# Nanobody substitutions against a peptidase M4 domain protein

The target is a bacterial peptidase M4 C-terminal domain-containing protein.

Target sequence: MNRGALKGPFFYGRRKPLPRNGGVHTNSGIVNKAAYLLSQGGTHYGVSVTGIGRDKMGNIFYRALAYYLTPTANFSQLRAACVQAAADLYGSTSQEVNAVKQAFNAVGVY

Starting nanobody (both chains are numbered sequentially): QVQLQESGGGLVQPGGSLRLSCAASGTGSIGFLMGWYRQAPGKERELVASIFGDDLAVYAESVEGRFTISRDNVKNTLYLQMNSLKPEDTAMYYCRDFSTFSWGQGTQVTVSS

Computed backbone of the complex, before any changes:
């Protein structure tokens, strides 16, 4: 895999931590749980996920959304896009790719 | 089902500012992962900013430092503050909710002298 030859911006988008919002998170959907597990790690329904940190999680999802996800996507296509994005950024055999697969397995998306 | 409605677009001179809103209605709230996309005439729709809950925002290099994505979970509203606007920012701007993969209908931003 030649990561340096990827089309489009080689560098992923700029990350910016947000100030804590005064409101409470009310959405615990599939994407929320997968992103949380990928970032922080944990076990969900017996599936263990190795956390890779929020910066890498953000880079993976951003690249997936920017370059791989189509206008008519579904959750399985989001998984595939994130796996490909992680492979682009960190290598196809990386722990980051494995963590993405674990996170989506944990939320029942294959 | 969440319905998304963008607003806040308009005509502005280079260097000006606009704030876009994406309001959710219906029986749900906006999702954890939201994004702003834009589509210039003759071009493909492109992601310019994404937000993960109230924790992390990620931007395209072309808008970094000039655009700020934010959300208000009580109002179920996503925002895009656009400063230092350039003619290249002229596009139809769409918000997208990745918990439902829903799109808004778009709001036109035109930057010209």
């Amino acid at each position: 895999m030649n990561r340096g030859a990827l089309k489009g911006p080689f560098f992923y988008g700029r990350r910016k931590p947000l100030p804590r919002n005064g409101g409470v998170h009310t959405n615990s959907g599939i994407v929320n749980k997968a992103a949380y597990l990928l970032s922080q790690g944990g076990t969900h329904y017996g599936v263990s996920v190795t956390g890779i940190g929020r910066d890498k999680m953000g880079n993976i999802f951003y690249r997936a959304l920017a370059y791989y996800l189509t206008p008519t996507a579904n959750f399985s296509q989001l998984r595939a896009a994130c796996v490909q994005a992680a492979a682009d950024l960190y290598g196809s055999t990386s722990q980051e790719v494995n963590a993405v697969k674990q996170a989506f397995n944990a939320v029942g998306v294959y | 089902q969440v319905q998304l409605q963008e607003s806040g677009g308009g005509l502005v001179q280079p260097g000006g500012s606009l704030r876009l809103s994406c309001a959710a209605s219906g029986t749900g709230s906006i999702g954890f992962l939201m994004g702003w996309y834009r589509q210039a005439p003759g071009k493909e729709r492109e992601l310019v900013a994404s937000i993960f809950g109230d924790d992390l925002a990620v931007y395209a290099e072309s808008v970094e430092g000039r655009f700020t994505i934010s959300r208000d979970n009580v109002k179920n509203t996503l925002y895009l503050q656009m400063n230092s606007l350039k003619p290249e920012d002229t596009a139809m701007y769409y918000c997208r909710d990745f918990s439902t993969f829903s799109w808004g209908q778009g709001t036109q931003v035109t930057v010209s002298s």

All structures and binding effects here are computational predictions, with no experimental measurements behind them.

## Trial 1: Leu56Phe

With Leu56Phe in the binder's CDR2, predicted affinity rises sharply. Leucine only grazes the target, whereas phenylalanine rests against target Arg54, Met57 and Gly58 in a shifted pose. Glycine has no side chain, so it probably leaves a patch of helix that a flat ring covers well. This becomes the working design.

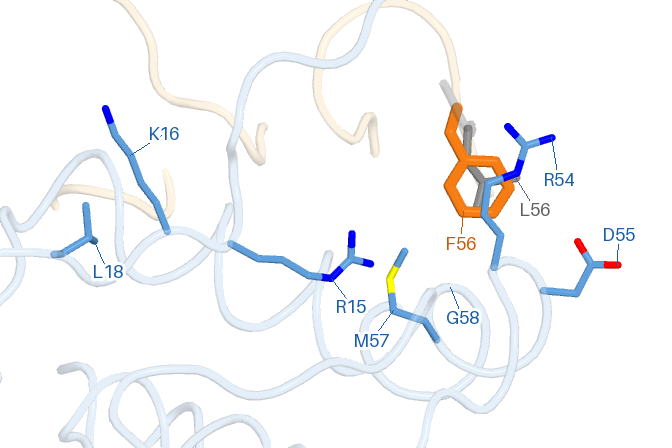
Leu56Phe near target Arg54, Met57 and Gly58, with the old side chain gray, the new one orange and target residues blue. Each close-up shows one of several predicted models, with close polar atoms joined by dashes; the text counts only contacts that most of the models share.

## Trial 2: Asp55Met

Asp55Met, in CDR2, is predicted to be strongly deleterious. Aspartate has no stable contact here, and methionine reaches target Arg54 and Met57. However, the binder moves and loses contacts with target Val31, Gly58 and Tyr62, which may outweigh that gain. Binder Asp55 stays.

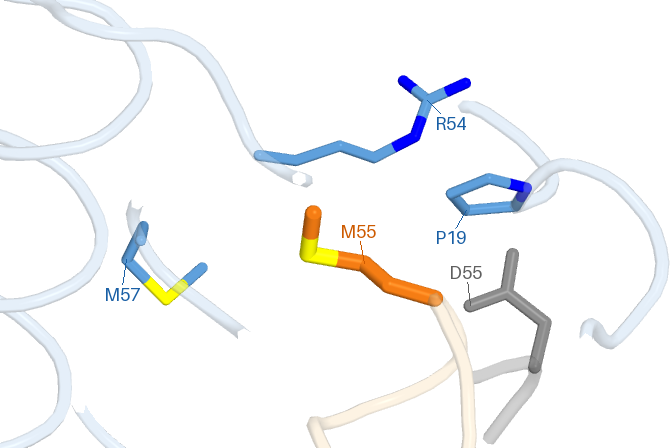
Asp55Met beside target Arg54 and Met57, with the old binder overlaid on the new pose.

## Trial 3: Val58Pro and Tyr59Trp

Together, Val58Pro and Tyr59Trp in CDR2 make the modelled interaction much weaker. Proline keeps valine's contact with target Tyr62 but loses Gly58. Tryptophan meets target Pro9, whereas tyrosine only brushes Tyr62. The pose changes and other contacts disappear. Either proline's rigidity or tryptophan's bulk could be responsible, and both are dropped.

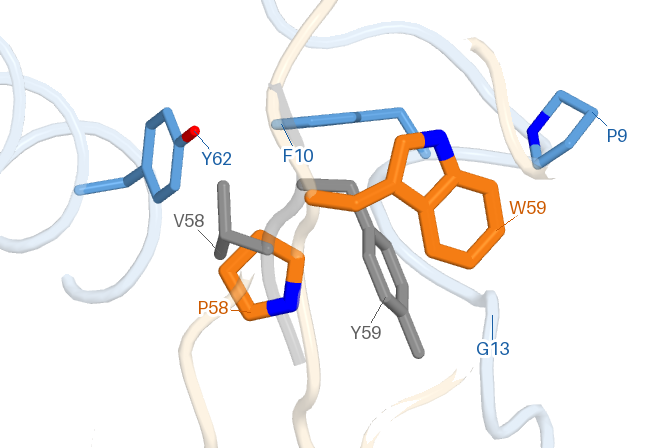
Val58Pro and Tyr59Trp near target Pro9 and Tyr62, with the old binder overlaid on the new pose.

## Trial 4: Val58Leu

Val58Leu is predicted to bind better. Both side chains touch target Gly58 and Tyr62, and binder Leu47 loses a backbone hydrogen bond to that tyrosine, so the contacts alone do not explain the gain. The longer leucine may simply fit more snugly. It joins the working design.

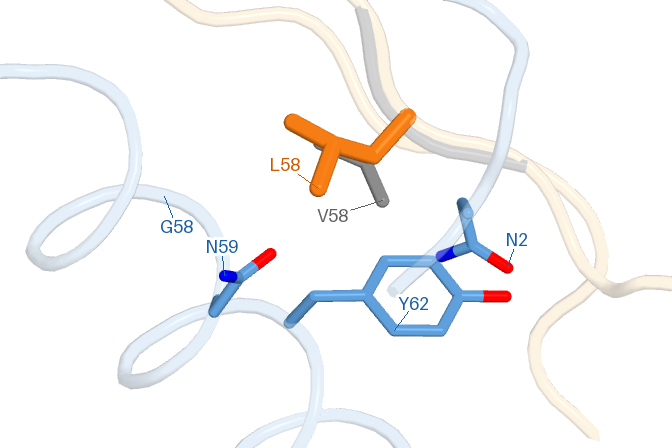
Val58Leu beside target Gly58 and Tyr62, with the old binder overlaid on the new pose.

## Trial 5: Phe56Tyr

Phe56Tyr leaves predicted affinity essentially unchanged. In an adjusted pose, the ring still covers target Met57 and Gly58, while a backbone hydrogen bond replaces the packing against target Arg54. Either aromatic residue seems to serve, and the working design keeps phenylalanine.

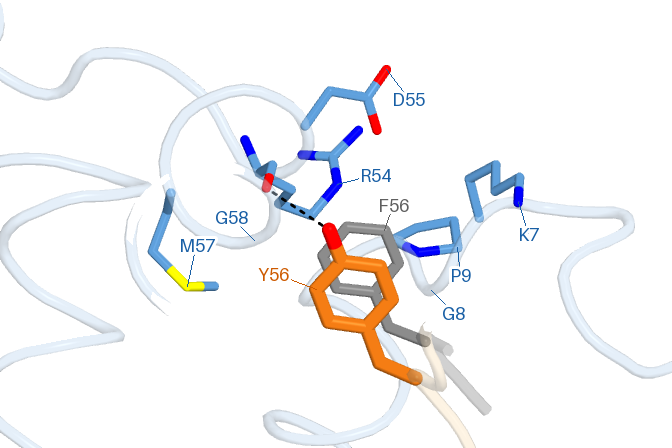
Phe56Tyr next to target Arg54, Met57 and Gly58.

## Trial 6: Phe56Leu

When Phe56Leu restores the original residue, predicted affinity falls steeply. The binder shifts, and leucine holds on to target Arg54 but not Met57 or Gly58. Hydrophobicity alone appears insufficient in this setting, so binder Phe56 remains.

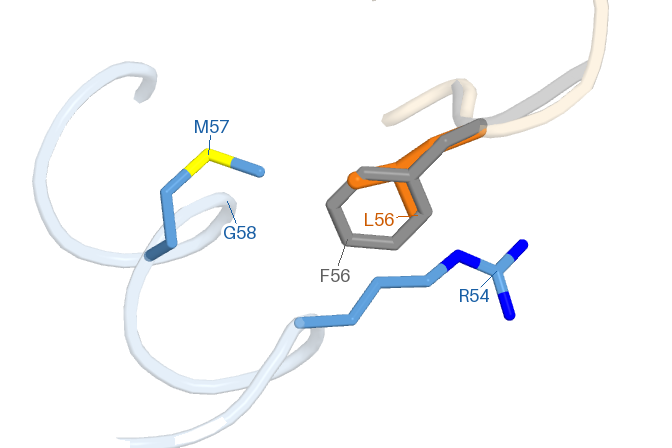
Phe56Leu near target Arg54, Met57 and Gly58, with the old binder overlaid on the new pose.

## Trial 7: Ile30Leu and Ser50Ile

Combining Ile30Leu in CDR1 with Ser50Ile in CDR2 increases predicted affinity. Binder position 30 makes no lasting contact before or after. At position 50, isoleucine packs against target Tyr62 and Leu65, which serine hardly reaches, and binder Phe52 also gains target Ala35. Filling that hydrophobic gap is a plausible cause, but neither substitution is tested alone. Both are carried forward.

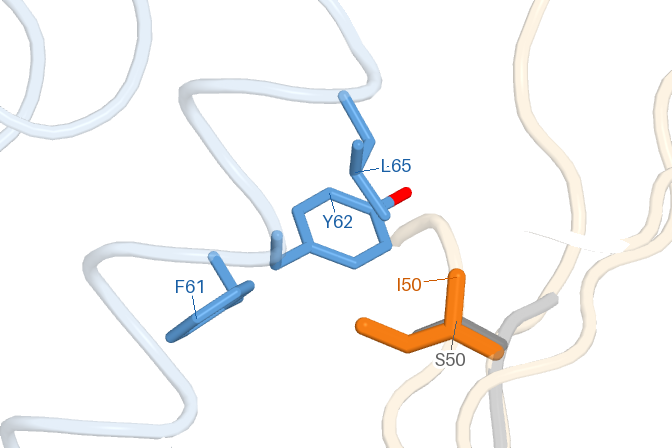
Ser50Ile beside target Phe61, Tyr62 and Leu65.

## Trial 8: Phe32Tyr

In CDR1, Phe32Tyr is predicted to be neutral. Phenylalanine touches target Phe10, Val31 and Asn32, while tyrosine retains only Asn32. The lack of a penalty suggests that the two lost contacts contribute little. The working design is unchanged.

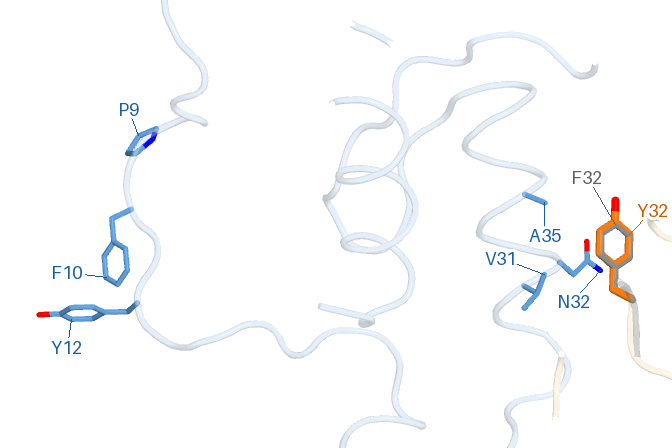
Phe32Tyr near target Phe10, Val31 and Asn32.

## Trial 9: Phe56Leu and Thr100Ser

Pairing Phe56Leu with Thr100Ser in CDR3 barely moves predicted affinity. Leucine again gives up target Met57 and Gly58, and binder position 100 has no consistent contact with either side chain. A new salt bridge from binder Asp54 to target Arg54 might compensate. The background also differs from trial 6, so the cost of losing the ring may depend on context. Neither substitution is kept.

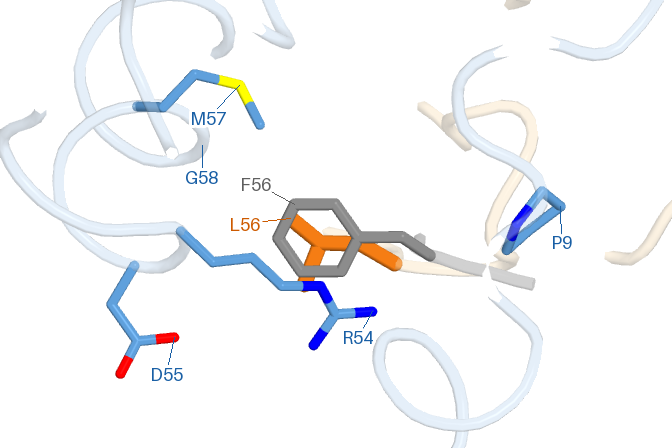
Phe56Leu near target Arg54, Met57 and Gly58.

## Trial 10: Asp54Asn and Tyr59Asp

With Asp54Asn and Tyr59Asp in CDR2, the modelled interaction stays about as strong. Neither residue at binder position 54 engages the target steadily. At position 59, tyrosine skims target Tyr62, and aspartate skims it along with target Asn2, Arg3 and Gly4. Although the pose moves, both positions look peripheral, and the pair is set aside.

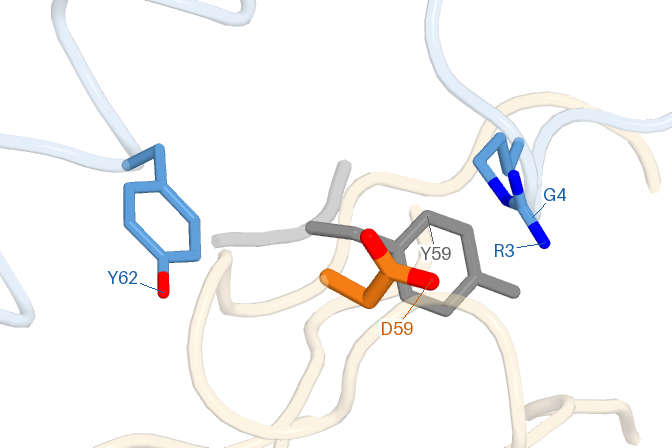
Tyr59Asp near target Arg3, Gly4 and Tyr62.

## Trial 11: Phe56Ser

Phe56Ser is predicted to bind far worse. Packing against target Arg54, Met57 and Gly58 vanishes, leaving a glancing contact with target Phe10 in an altered pose. Serine is presumably too small and polar to cover the helix, and it is discarded.

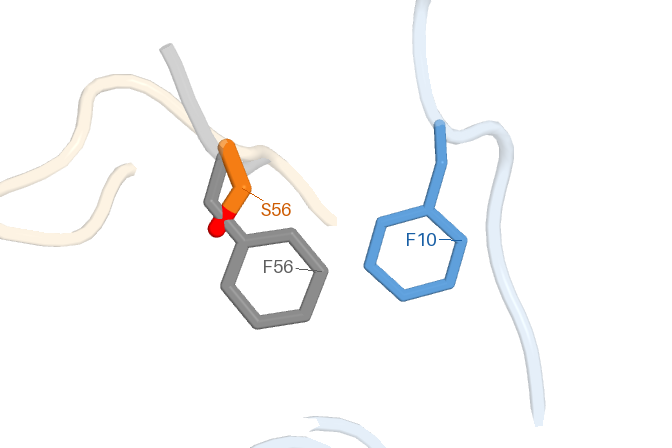
Phe56Ser and target Phe10, with the old binder overlaid on the new pose.

## Trial 12: Phe32Met and Phe52Leu

Predicted affinity decreases greatly with Phe32Met and Phe52Leu. As the binder repositions, methionine keeps target Asn32, adding a backbone hydrogen bond, but loses Phe10 and Val31. Leucine keeps target Met57 but loses Ala35, Gly58 and Phe61. Trial 8 tolerates similar losses at binder position 32, which hints at position 52 without isolating it. Both phenylalanines stay.

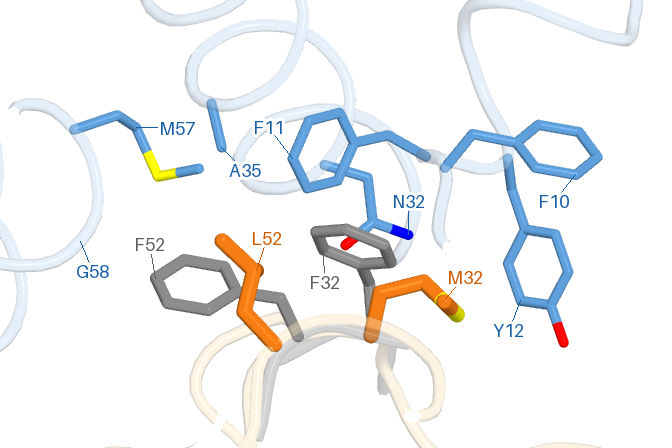
Phe32Met and Phe52Leu among target Phe10, Asn32, Ala35, Met57 and Gly58.

## Trial 13: Phe56Arg and Phe101Tyr

The combination of Phe56Arg and, in CDR3, Phe101Tyr is predicted to be highly deleterious. Arginine forms a salt bridge with target Asp55, but abandons Met57 and Gly58 and sits near the like charge of target Arg54. In the shifted pose, tyrosine touches target Thr72, Ala73 and Asn74, losing phenylalanine's hydrophobic partners Leu69, Phe75 and Leu78. Either change could hurt, and neither is adopted.

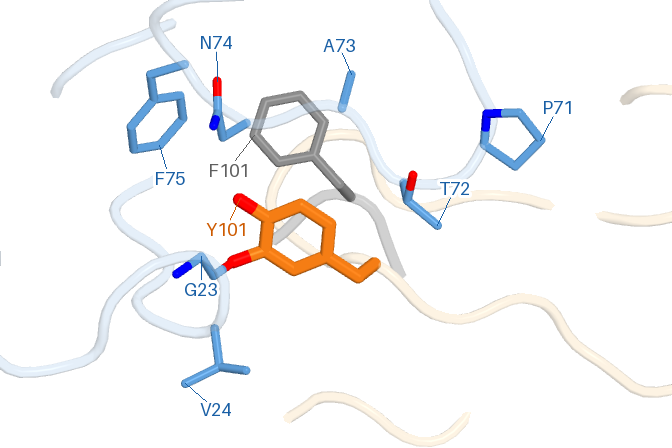
Phe101Tyr beside target Thr72, Ala73, Asn74 and Phe75.

## Trial 14: Phe56Tyr and Phe101Glu

Phe56Tyr with Phe101Glu weakens the modelled interaction. Tyrosine preserves the packing on target Arg54, Met57 and Gly58 and hydrogen-bonds to the Arg54 backbone. Glutamate trades all of binder Phe101's packing for a hydrogen bond to the backbone of target Asn74. Since Phe56Tyr alone is neutral in an earlier background, glutamate is the likelier cause. The pair is dropped.

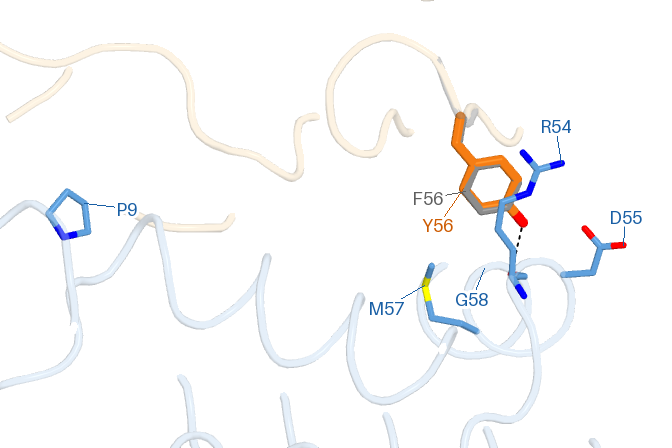
Phe56Tyr against target Arg54, Met57 and Gly58.

## Trial 15: Phe101Arg

On its own, Phe101Arg makes predicted affinity fall a long way. Arginine touches target Ala73 and hydrogen-bonds to the Thr72 backbone, but loses Leu69, Asn74, Phe75 and Leu78. A polar bond seems a poor replacement for hydrophobic packing here, so binder Phe101 is retained.

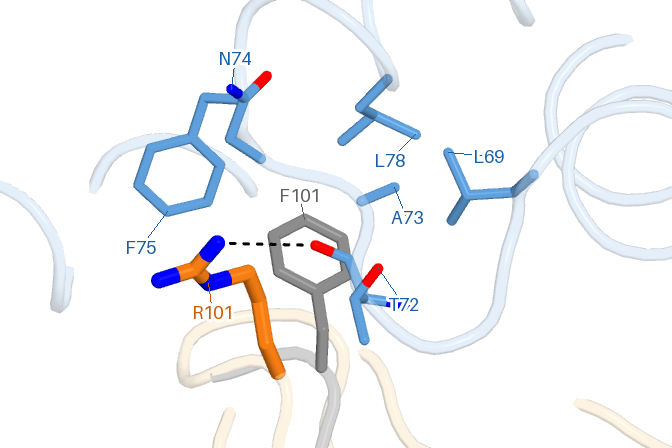
Phe101Arg near target Leu69, Thr72, Ala73, Phe75 and Leu78.

## Trial 16: Phe52Val and Phe56Met

The design carrying Phe52Val and Phe56Met is predicted to bind much worse. Valine keeps only target Met57, while methionine keeps target Arg54 and Gly58 but loses Met57. The pose shifts, and a salt bridge from binder Asp55 to target Arg54 does not make up the difference. Removing two neighboring rings probably leaves the helix poorly covered, though their shares cannot be separated. Both substitutions are rejected.

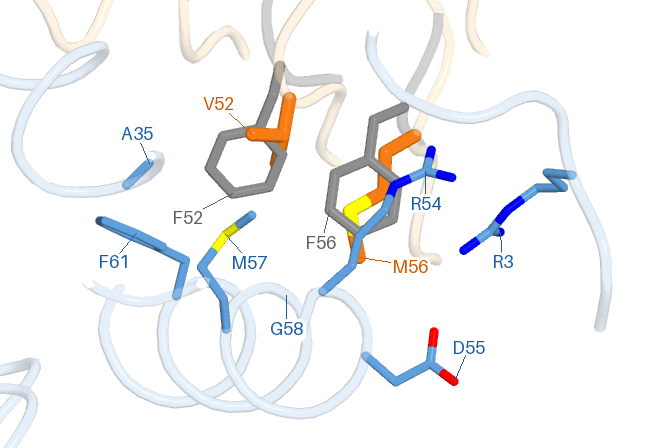
Phe52Val and Phe56Met near target Ala35, Arg54, Met57, Gly58 and Phe61.

## The final design

The best design is the one from trial 7, carrying Ile30Leu, Ser50Ile, Leu56Phe and Val58Leu. It is predicted to bind far better than the starting nanobody, and its interface is modelled with confidence.

Final sequence: QVQLQESGGGLVQPGGSLRLSCAASGTGSLGFLMGWYRQAPGKERELVAIIFGDDFALYAESVEGRFTISRDNVKNTLYLQMNSLKPEDTAMYYCRDFSTFSWGQGTQVTVSS

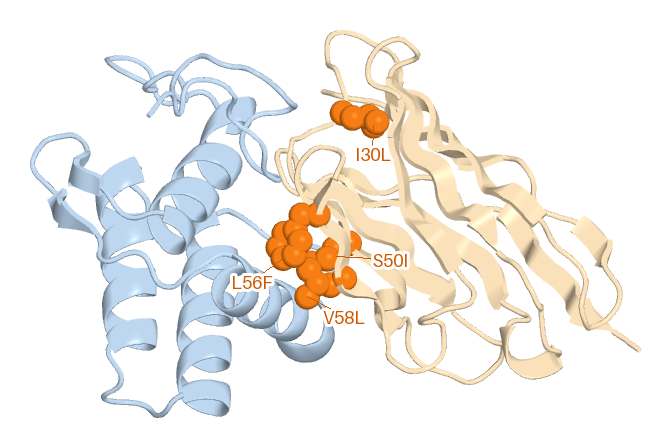
The final complex, with the target pale blue, the binder pale orange and side chains that differ from the start as orange spheres.

## What this target wants from a binder

The predictions favor broad hydrophobic coverage of the target helix running through Arg54, Met57, Gly58, Tyr62 and Leu65. That means phenylalanine or tyrosine at binder position 56, leucine at 58 and, on evidence from paired substitutions, phenylalanine at 52 and isoleucine at 50. They also favor binder Phe101 against target Leu69, Phe75 and Leu78.

Other binder contacts go untested. Leu33, Leu47 and Phe98 surround target Leu65, Ala60 hydrogen-bonds to target Tyr62, and Tyr37, Arg96 and Trp103 hydrogen-bond to the target backbone. Binder position 32 tolerates tyrosine, and the pair Asp54Asn and Tyr59Asp has little predicted effect.

The predictions argue against serine at binder position 56, charged residues at 101, methionine at 55, and Val58Pro combined with Tyr59Trp. Leucine at 56 is risky, being tolerated in only one context. Exchanging an aromatic ring's packing for a hydrogen bond or salt bridge brings no predicted gain in any of these trials.